# Side-chain changes in a nanobody against UPF0250 protein DEQ32_07065

The target is UPF0250 protein DEQ32_07065 from Gammaproteobacteria.

Target sequence: MNELEAPNISFPCDYPIKVVGDTRAGLHEDVYEIVLKHDPSLTTDKVSQRTSRKGNFISISFMLRAVGQEQLEALFDDLKKLEAVRMVL

Starting nanobody, numbered sequentially along its chain: QVQLQESGGGLVQAGGSLRLSCAASERTLGSQPQGWYRQAPGKEREFVATINIIGMKSYADSVKGRFTISRDNAKNTVYLQMNSLKPEDTAVYYCAAFEGYNLDEPDYWGQGTQVTVSS

Predicted structure:
């Protein structure tokens, strides 16, 4: 198994990200603050959320202004530190 | 049209290891998020692991530290290395892929491969 190829992404770009986590108070706000640190252009109109049919999970979708691989990696690392976050796509 | 084919399932004793493979037809999966889900008898299909387009990985709490997802873009294949298997890991394992901008749920599913862990 050789090393994985790097993604072929042209920066800067608009990058859709979805965060899925356990429903809990404050999760949306926590995710928003983290994304804002990595993309200061974030506004609430670029963010939406949806709750699962049974209410156990919440998905939070962002349109991120992606400027580099390092930004994306740092953002994903920060998001995964939240205990309620289950996956970042 | 994407088709996903799992392989590597089987019967293994508790504490053992298996590696599942998911080969895709006709496209480079490295440009889309992919993952593994599983369904045990009488239960709903549940998330196991995902890898996104930049290679960042996510795992269900029940498998962290034991399972590893990886991707080989040259072979258009995603893997799930399963170590320290427990009877509770018994399930049909499905490979999945997300397409387009809609990431609410996988767009493509494989046929599934049975993993059975005996005590």
């Amino acid at each position: 198994m050789n090393e994985l190829e790097a993604p072929n992404i042209s920066f800067p770009c608009d990058y859709p990200i979805k965060v899925v986590g356990d429903t809990r108070a404050g999760l949306h706000e926590d995710v928003y603050e983290i994304v804002l640190k990595h993309d200061p252009s974030l506004t609430t109109d670029k963010v939406s959320q949806r709750t699962s049919r049974k209410g156990n999970f919440i998905s939070i979708s962002f349109m991120l202004r992606a400027v580099g691989q390092e930004q994306l990696e740092a953002l994903f690392d920060d998001l995964k530190k939240l205990e309620a976050v289950r996956m970042v796509l | 049209q994407v088709q996903l084919q799992e392989s590597g399932g089987g019967l293994v004793q508790a504490g053992g290891s298996l590696r599942l493979s998911c080969a895709a037809s006709e496209r480079t999966l490295g440009s889309q998020p992919q993952g593994w889900y599983r369904q045990a008898p009488g239960k709903e299909r549940e998330f196991v692991a995902t890898i996104n387009i930049i290679g960042m990985k996510s795992y269900a709490d029940s498998v962290k530290g034991r399972f590893t997802i990886s991707r080989d873009n040259a072979k258009n294949t995603v893997y799930l290395q399963m170590n320290s298997l427990k009877p509770e890991d018994t399930a049909v394992y499905y490979c999945a892929a997300f397409e387009g901008y809609n990431l609410d749920e996988p767009d493509y599913w494989g046929q599934g491969t049975q993993v059975t862990v005996s005590s």

All structures and effects on binding described here are computed, and none has been tested experimentally.

## I54L/S58L

I54L/S58L, in CDR2, is predicted to leave the nanobody a much weaker binder. In the parent sequence, Ile54 lies against target Pro7, Leu72, Glu73 and Phe76, while Ser58 touches target Met87 and hydrogen-bonds to the Val88 backbone. The mutant cannot be placed reliably, so its contacts are unknown.

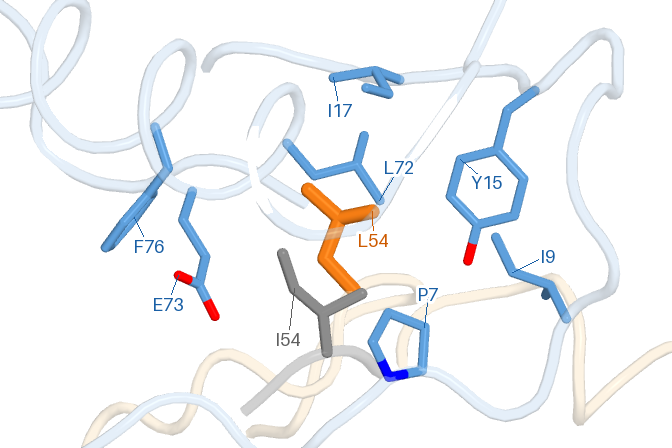
I54L near target Pro7, Leu72, Glu73 and Phe76, with the old side chain gray, the new one orange and target residues blue. The close-ups each come from a single predicted structure, whose polar contacts are dashed; a bond that most other predictions lack is treated as absent in the text.

## P33I/I54M

For modelled binding, P33I/I54M is inconsequential, and the parent sequence stands. In CDR1, Ile33 touches target Leu89 as proline does. Met54 retains target Leu72 but trades its other partners for Ile9 and Gln69, suggesting that a flexible hydrophobic chain can find an alternative fit.

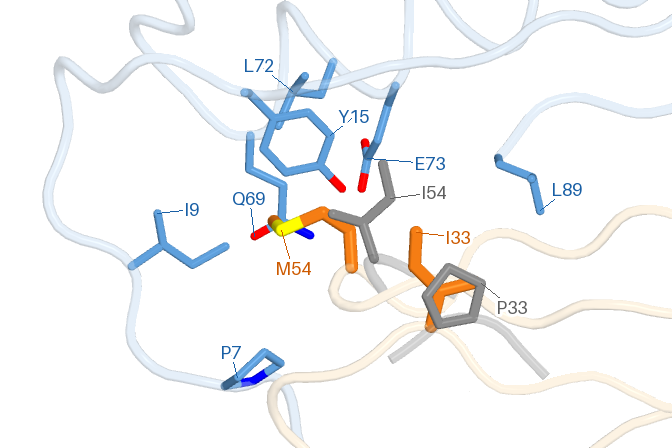
I54M and P33I with target Ile9, Gln69, Leu72 and Leu89.

## N52M/M56K/K57W

The predicted effect of N52M/M56K/K57W is strongly unfavorable. In the parent CDR2, Asn52 meets target Leu89, Met56 rests on target Phe76 and Lys57 grazes target Lys80. A charge beside the phenylalanine ring may be costly, but the mutant's placement is too uncertain to tell.

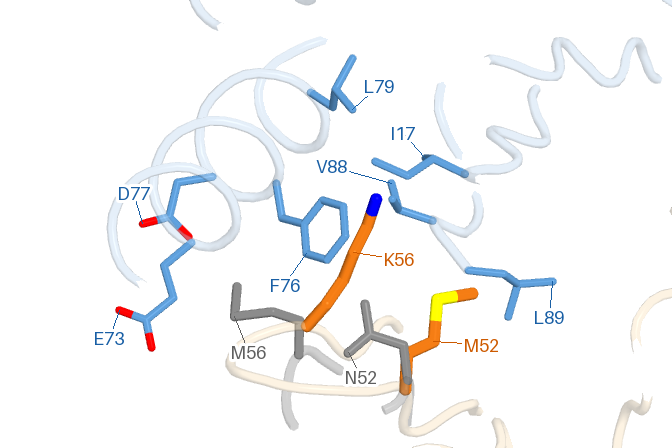
M56K and N52M, overlaid on the parent pose, near target Phe76 and Leu89.

## K57Q/L103I

Computed binding by the K57Q/L103I mutant resembles that of the parent sequence, which is retained. Gln57 only brushes the target. In CDR3, Leu103 contacts target Lys18 and Leu89, whereas Ile103 meets target Arg50 in a shifted pose. Binder Asp104 loses its salt bridge to that arginine, so gains and losses may cancel.

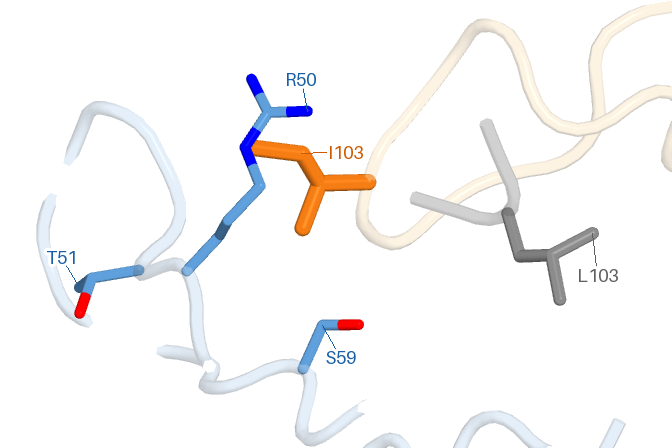
L103I near target Arg50, Thr51 and Ser59, with the parent overlaid on the new pose.

## I54L/S58A

I54L/S58A is expected to leave a far weaker binder, again without a dependable pose. Both mutants carrying Leu54 fare badly, so leucine's branching may fit poorly against the target helix bearing Leu72 and Phe76. However, both also remove the hydroxyl of binder Ser58, leaving the cause unresolved.

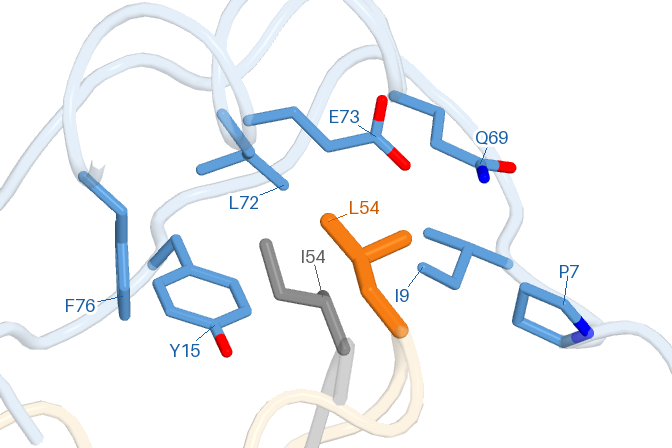
I54L among target Pro7, Gln69, Leu72, Glu73 and Phe76.

## M56S/K57T/G100L

For predicted binding, M56S/K57T/G100L is beneficial, and this mutant becomes the parent sequence. Ser56 preserves methionine's contact with target Phe76 and adds a hydrogen bond to target Lys80, which also bonds to the backbone of binder Thr57. In CDR3, Leu100 reaches target Pro16, where glycine has no stable partner. Both the polar bonds and the added nonpolar contact plausibly help, but their contributions cannot be separated.

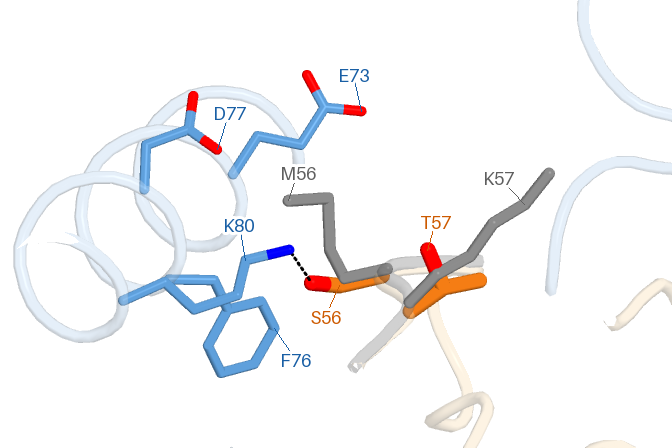
M56S and K57T beside target Glu73, Phe76, Asp77 and Lys80.

## G30S/I53L

G30S/I53L has essentially no predicted effect and is not adopted. CDR1 position 30 makes no lasting contact as glycine or serine. In CDR2, Ile53 touches target Ile9 and Tyr15, while Leu53 keeps only the tyrosine, apparently at little cost.

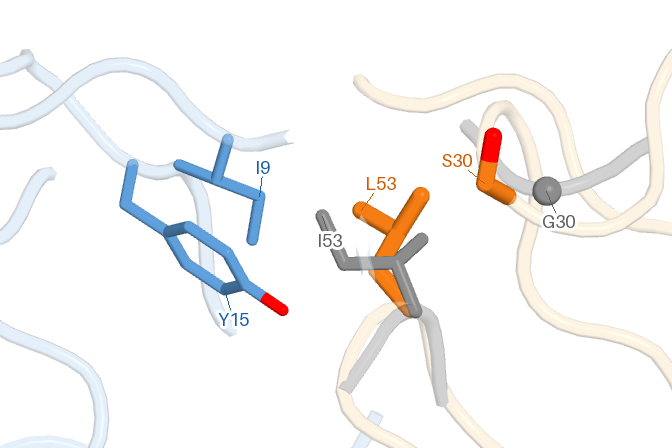
I53L and G30S with target Ile9 and Tyr15.

## S58T/F98W

Modelled binding by the S58T/F98W mutant surpasses that of the parent sequence, and both changes are carried forward. Thr58 gives up serine's hydrogen bond but nestles against target Lys80, Met87 and Val88, perhaps helped by its extra methyl group. Trp98 in CDR3 covers target Leu89 as phenylalanine does, and binder Asp104 gains packing against target Arg50. Either change could account for the improvement.

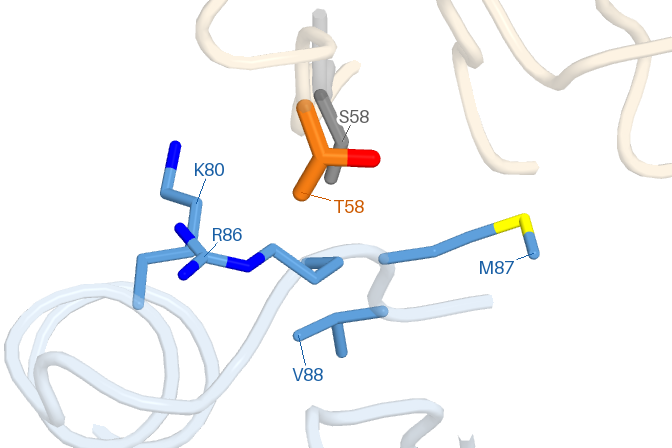
S58T beside target Lys80, Arg86, Met87 and Val88.

## T50I/L100Y

T50I/L100Y is predicted to make the nanobody a much weaker binder. Ile50 in CDR2 keeps threonine's partners, target Met87 and Leu89, and Tyr100 still meets target Pro16. However, binder Thr58 loses target Lys80 and Val88, and binder Asp104 no longer lies against target Arg50. The larger side chains may disturb the fit elsewhere.

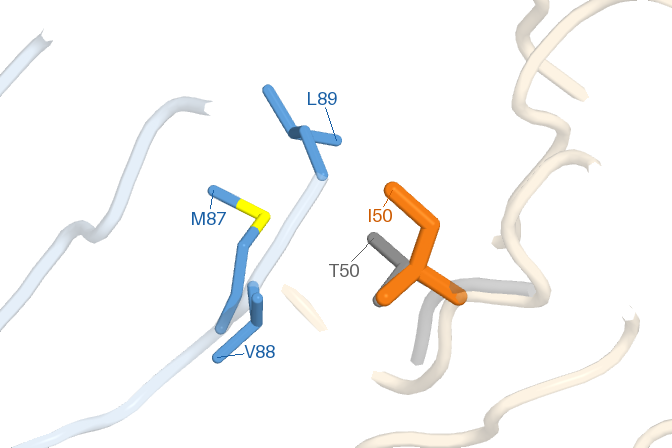
T50I with target Met87, Val88 and Leu89.

## S56F/T58F

For computed binding, S56F/T58F is harmful. Phe56 still touches target Phe76, and Phe58 retains target Lys80, Met87 and Val88. The hydrogen bond from binder Ser56 to Lys80 disappears, as does the packing of binder Asp104 against target Arg50. Aromatic bulk seems a poor substitute for small hydroxyl-bearing residues here.

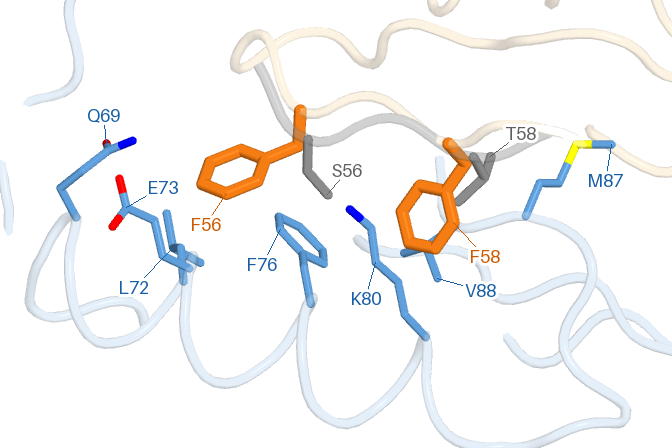
T58F and S56F near target Phe76, Lys80, Met87 and Val88.

## Q34N/I53L

The predicted effect of Q34N/I53L is favorable, and the pair enters the parent sequence. Leu53 contacts target Ile9 and Tyr15, as isoleucine does, while CDR1 position 34 has no persistent partner before or after. Binder Asp104 loses its packing against target Arg50. These contacts do not explain the gain, and I53L made no difference when paired with G30S on an earlier parent.

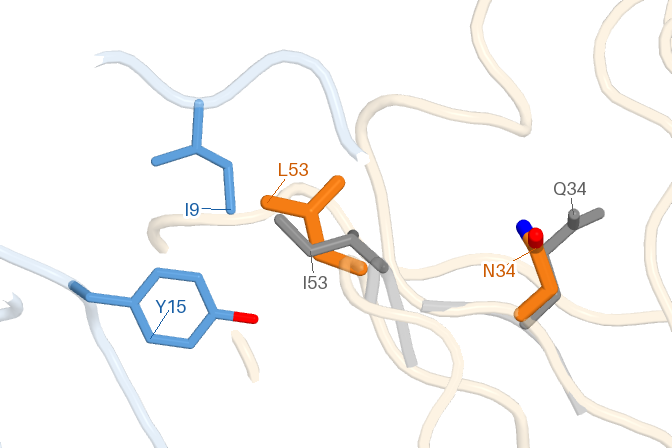
I53L and Q34N with target Ile9 and Tyr15.

## N52W/L103Y

Predicted binding by the N52W/L103Y mutant falls far behind that of the parent sequence. There, Asn52 sits against target Phe76 and Leu89, and Leu103 against target Ile17, Lys18 and Leu89, with a backbone hydrogen bond to Lys18. Large rings may overcrowd these sites, although no trustworthy pose emerges to confirm it.

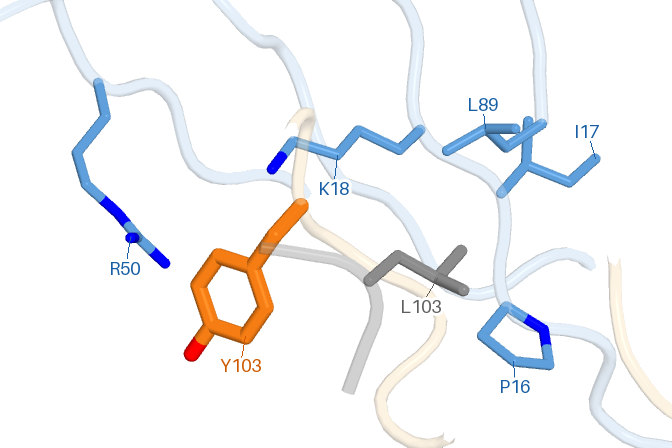
L103Y, overlaid on the parent pose, near target Ile17, Lys18 and Leu89.

## G30S/I54F

G30S/I54F leaves a weaker binder in the prediction. Ser30 finds no steady partner. Phe54 keeps isoleucine's contacts with target Gln69, Leu72 and Phe76 but exchanges Glu73 for Pro7 and Tyr15. Binder Leu100 gains target Tyr15, yet binder Leu53 loses target Ile9, suggesting that the ring competes with its neighbor for space.

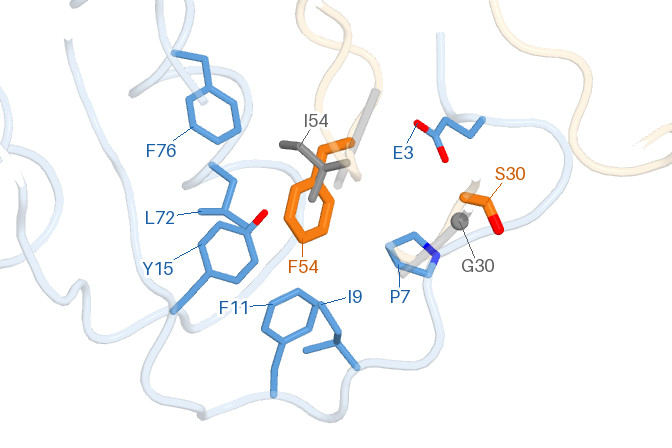
I54F and G30S among target Pro7, Ile9, Tyr15, Leu72 and Phe76.

## L100F/L103V

For modelled binding, L100F/L103V is very harmful. Phe100 loses leucine's hold on target Pro16, and the shorter Val103 retains only the backbone bond to target Lys18. The pose shifts, and binder Asp104 loses its salt bridges to target Lys18 and Arg50. New backbone hydrogen bonds from binder Tyr101 and Asn102 apparently fail to compensate.

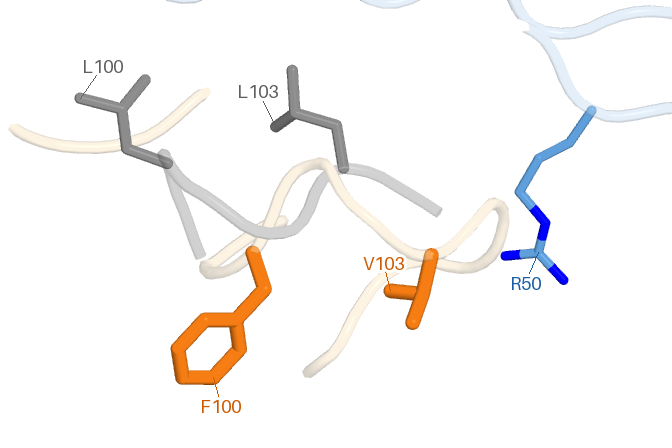
L103V and L100F near target Arg50, with the parent overlaid on the new pose.

## P33R/Y101W

The computed effect of P33R/Y101W is strongly unfavorable. Where Pro33 only skims target Leu89, Arg33 presses against it and hydrogen-bonds to the backbone of target Pro16. Trp101 in CDR3 keeps tyrosine's contact with Pro16 and adds target Met63. The added contacts do not account for the decline, though partly burying arginine's charge could contribute.

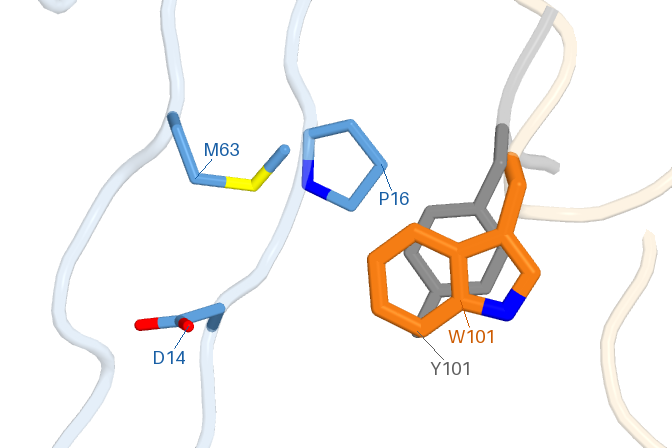
Y101W beside target Asp14, Pro16 and Met63.

## T58N/Y59R/L103N

Expected binding by the T58N/Y59R/L103N mutant trails the parent sequence by a wide margin. Asn58 keeps target Met87 and bonds to the Val88 backbone but lacks threonine's broader packing. Arg59 loses tyrosine's glancing contact with target Arg86, and Asn103 keeps only the backbone bond to target Lys18. The pose shifts, and binder Asp61 loses its salt bridge to Arg86. Reduced hydrophobic contact and repulsion between the arginines are both plausible causes.

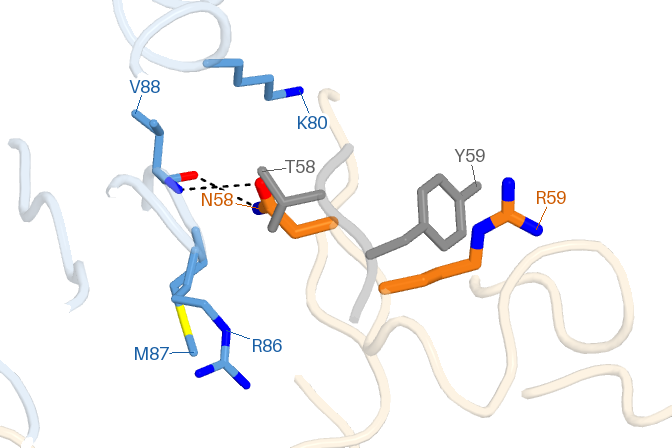
T58N and Y59R near target Lys80, Arg86, Met87 and Val88.

## I54F/E99L

I54F/E99L is predicted to leave a much weaker binder. Phe54 exchanges target Gln69 and Glu73 for Ile9 and Tyr15. CDR3 position 99 has no regular contact in either form, yet binder Leu100 loses target Pro16 and binder Asp104 loses its backbone bond to target Lys18. Glu99 may therefore support the loop's shape indirectly.

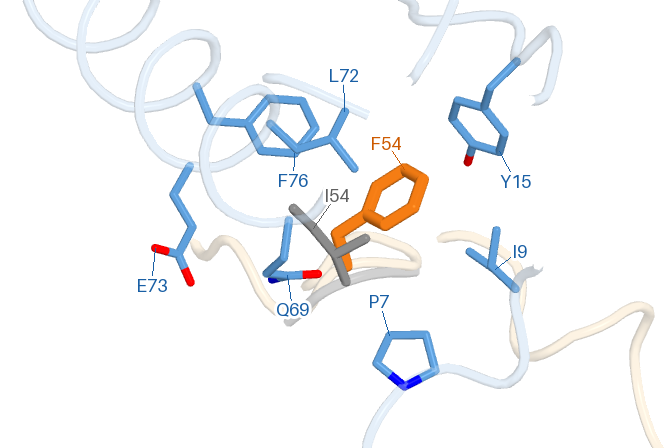
I54F among target Ile9, Tyr15, Gln69, Leu72, Glu73 and Phe76.

## G30S/I54F/Y101S

For predicted binding, G30S/I54F/Y101S is harmful. Ser30 just reaches target Pro7, Phe54 again trades target Gln69 and Glu73 for Ile9 and Tyr15, and Ser101 loses tyrosine's contact with target Pro16. Binder Leu53 loses target Ile9, and binder Asp104 its backbone bond to target Lys18. Every mutant carrying Phe54 declines, which implicates the ring without isolating it.

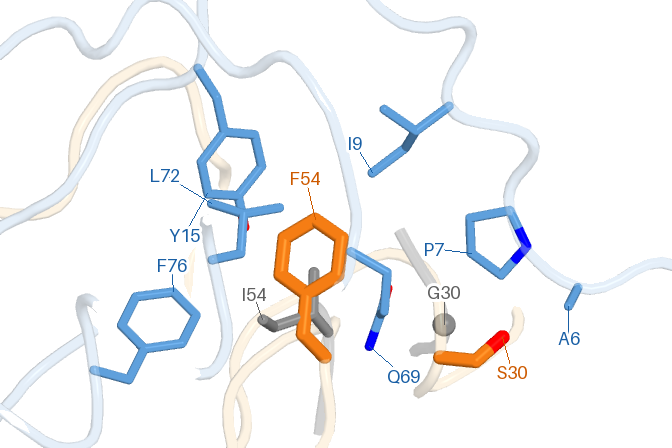
I54F and G30S with target Pro7, Ile9, Tyr15, Leu72 and Phe76.

## Q34N/I53L/M56S/K57T/S58T/F98W/G100L

The best design overall combines these changes. It is predicted to bind far better than the starting nanobody, and its interface is modelled with confidence.

Final sequence: QVQLQESGGGLVQAGGSLRLSCAASERTLGSQPNGWYRQAPGKEREFVATINLIGSTTYADSVKGRFTISRDNAKNTVYLQMNSLKPEDTAVYYCAAWELYNLDEPDYWGQGTQVTVSS

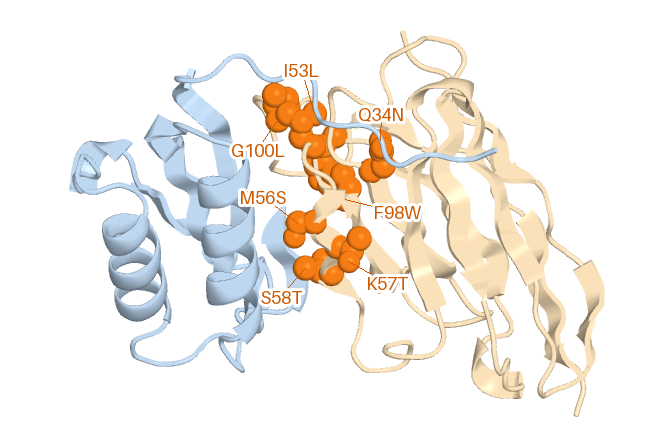
The final complex, with the target pale blue, the binder pale orange and side chains that differ from the start as orange spheres.

## What the target asks of a binder

The predictions favor a CDR2 with aliphatic residues at positions 53 and 54, the first against target Ile9 and Tyr15 and the second against the target helix around Leu72 and Phe76. Small polar residues suit the rest of that loop: Ser56 and the Thr57 backbone hydrogen-bond to target Lys80, while Thr50, Asn52 and Thr58 fit along the target strand from Met87 to Leu89.

In CDR3, they favor an aromatic residue at 98 over target Leu89, Leu100 and Tyr101 on target Pro16, and a leucine-sized hydrophobic chain at 103. Acidic binder residues complete the interface, pairing Asp104 with target Lys18 and Arg50, Glu44 with target Lys54, and Asp61 with target Arg86.

The predictions disfavor mutants with aromatic rings at binder positions 52, 54, 56, 58, 100 or 103, leucine at 54, shorter chains at 103, or new positive charges at 33, 56 or 59. Because these changes all occur in combinations, each preference is an inference, but together they suggest that close fit and preserved polar bonds matter more than added bulk.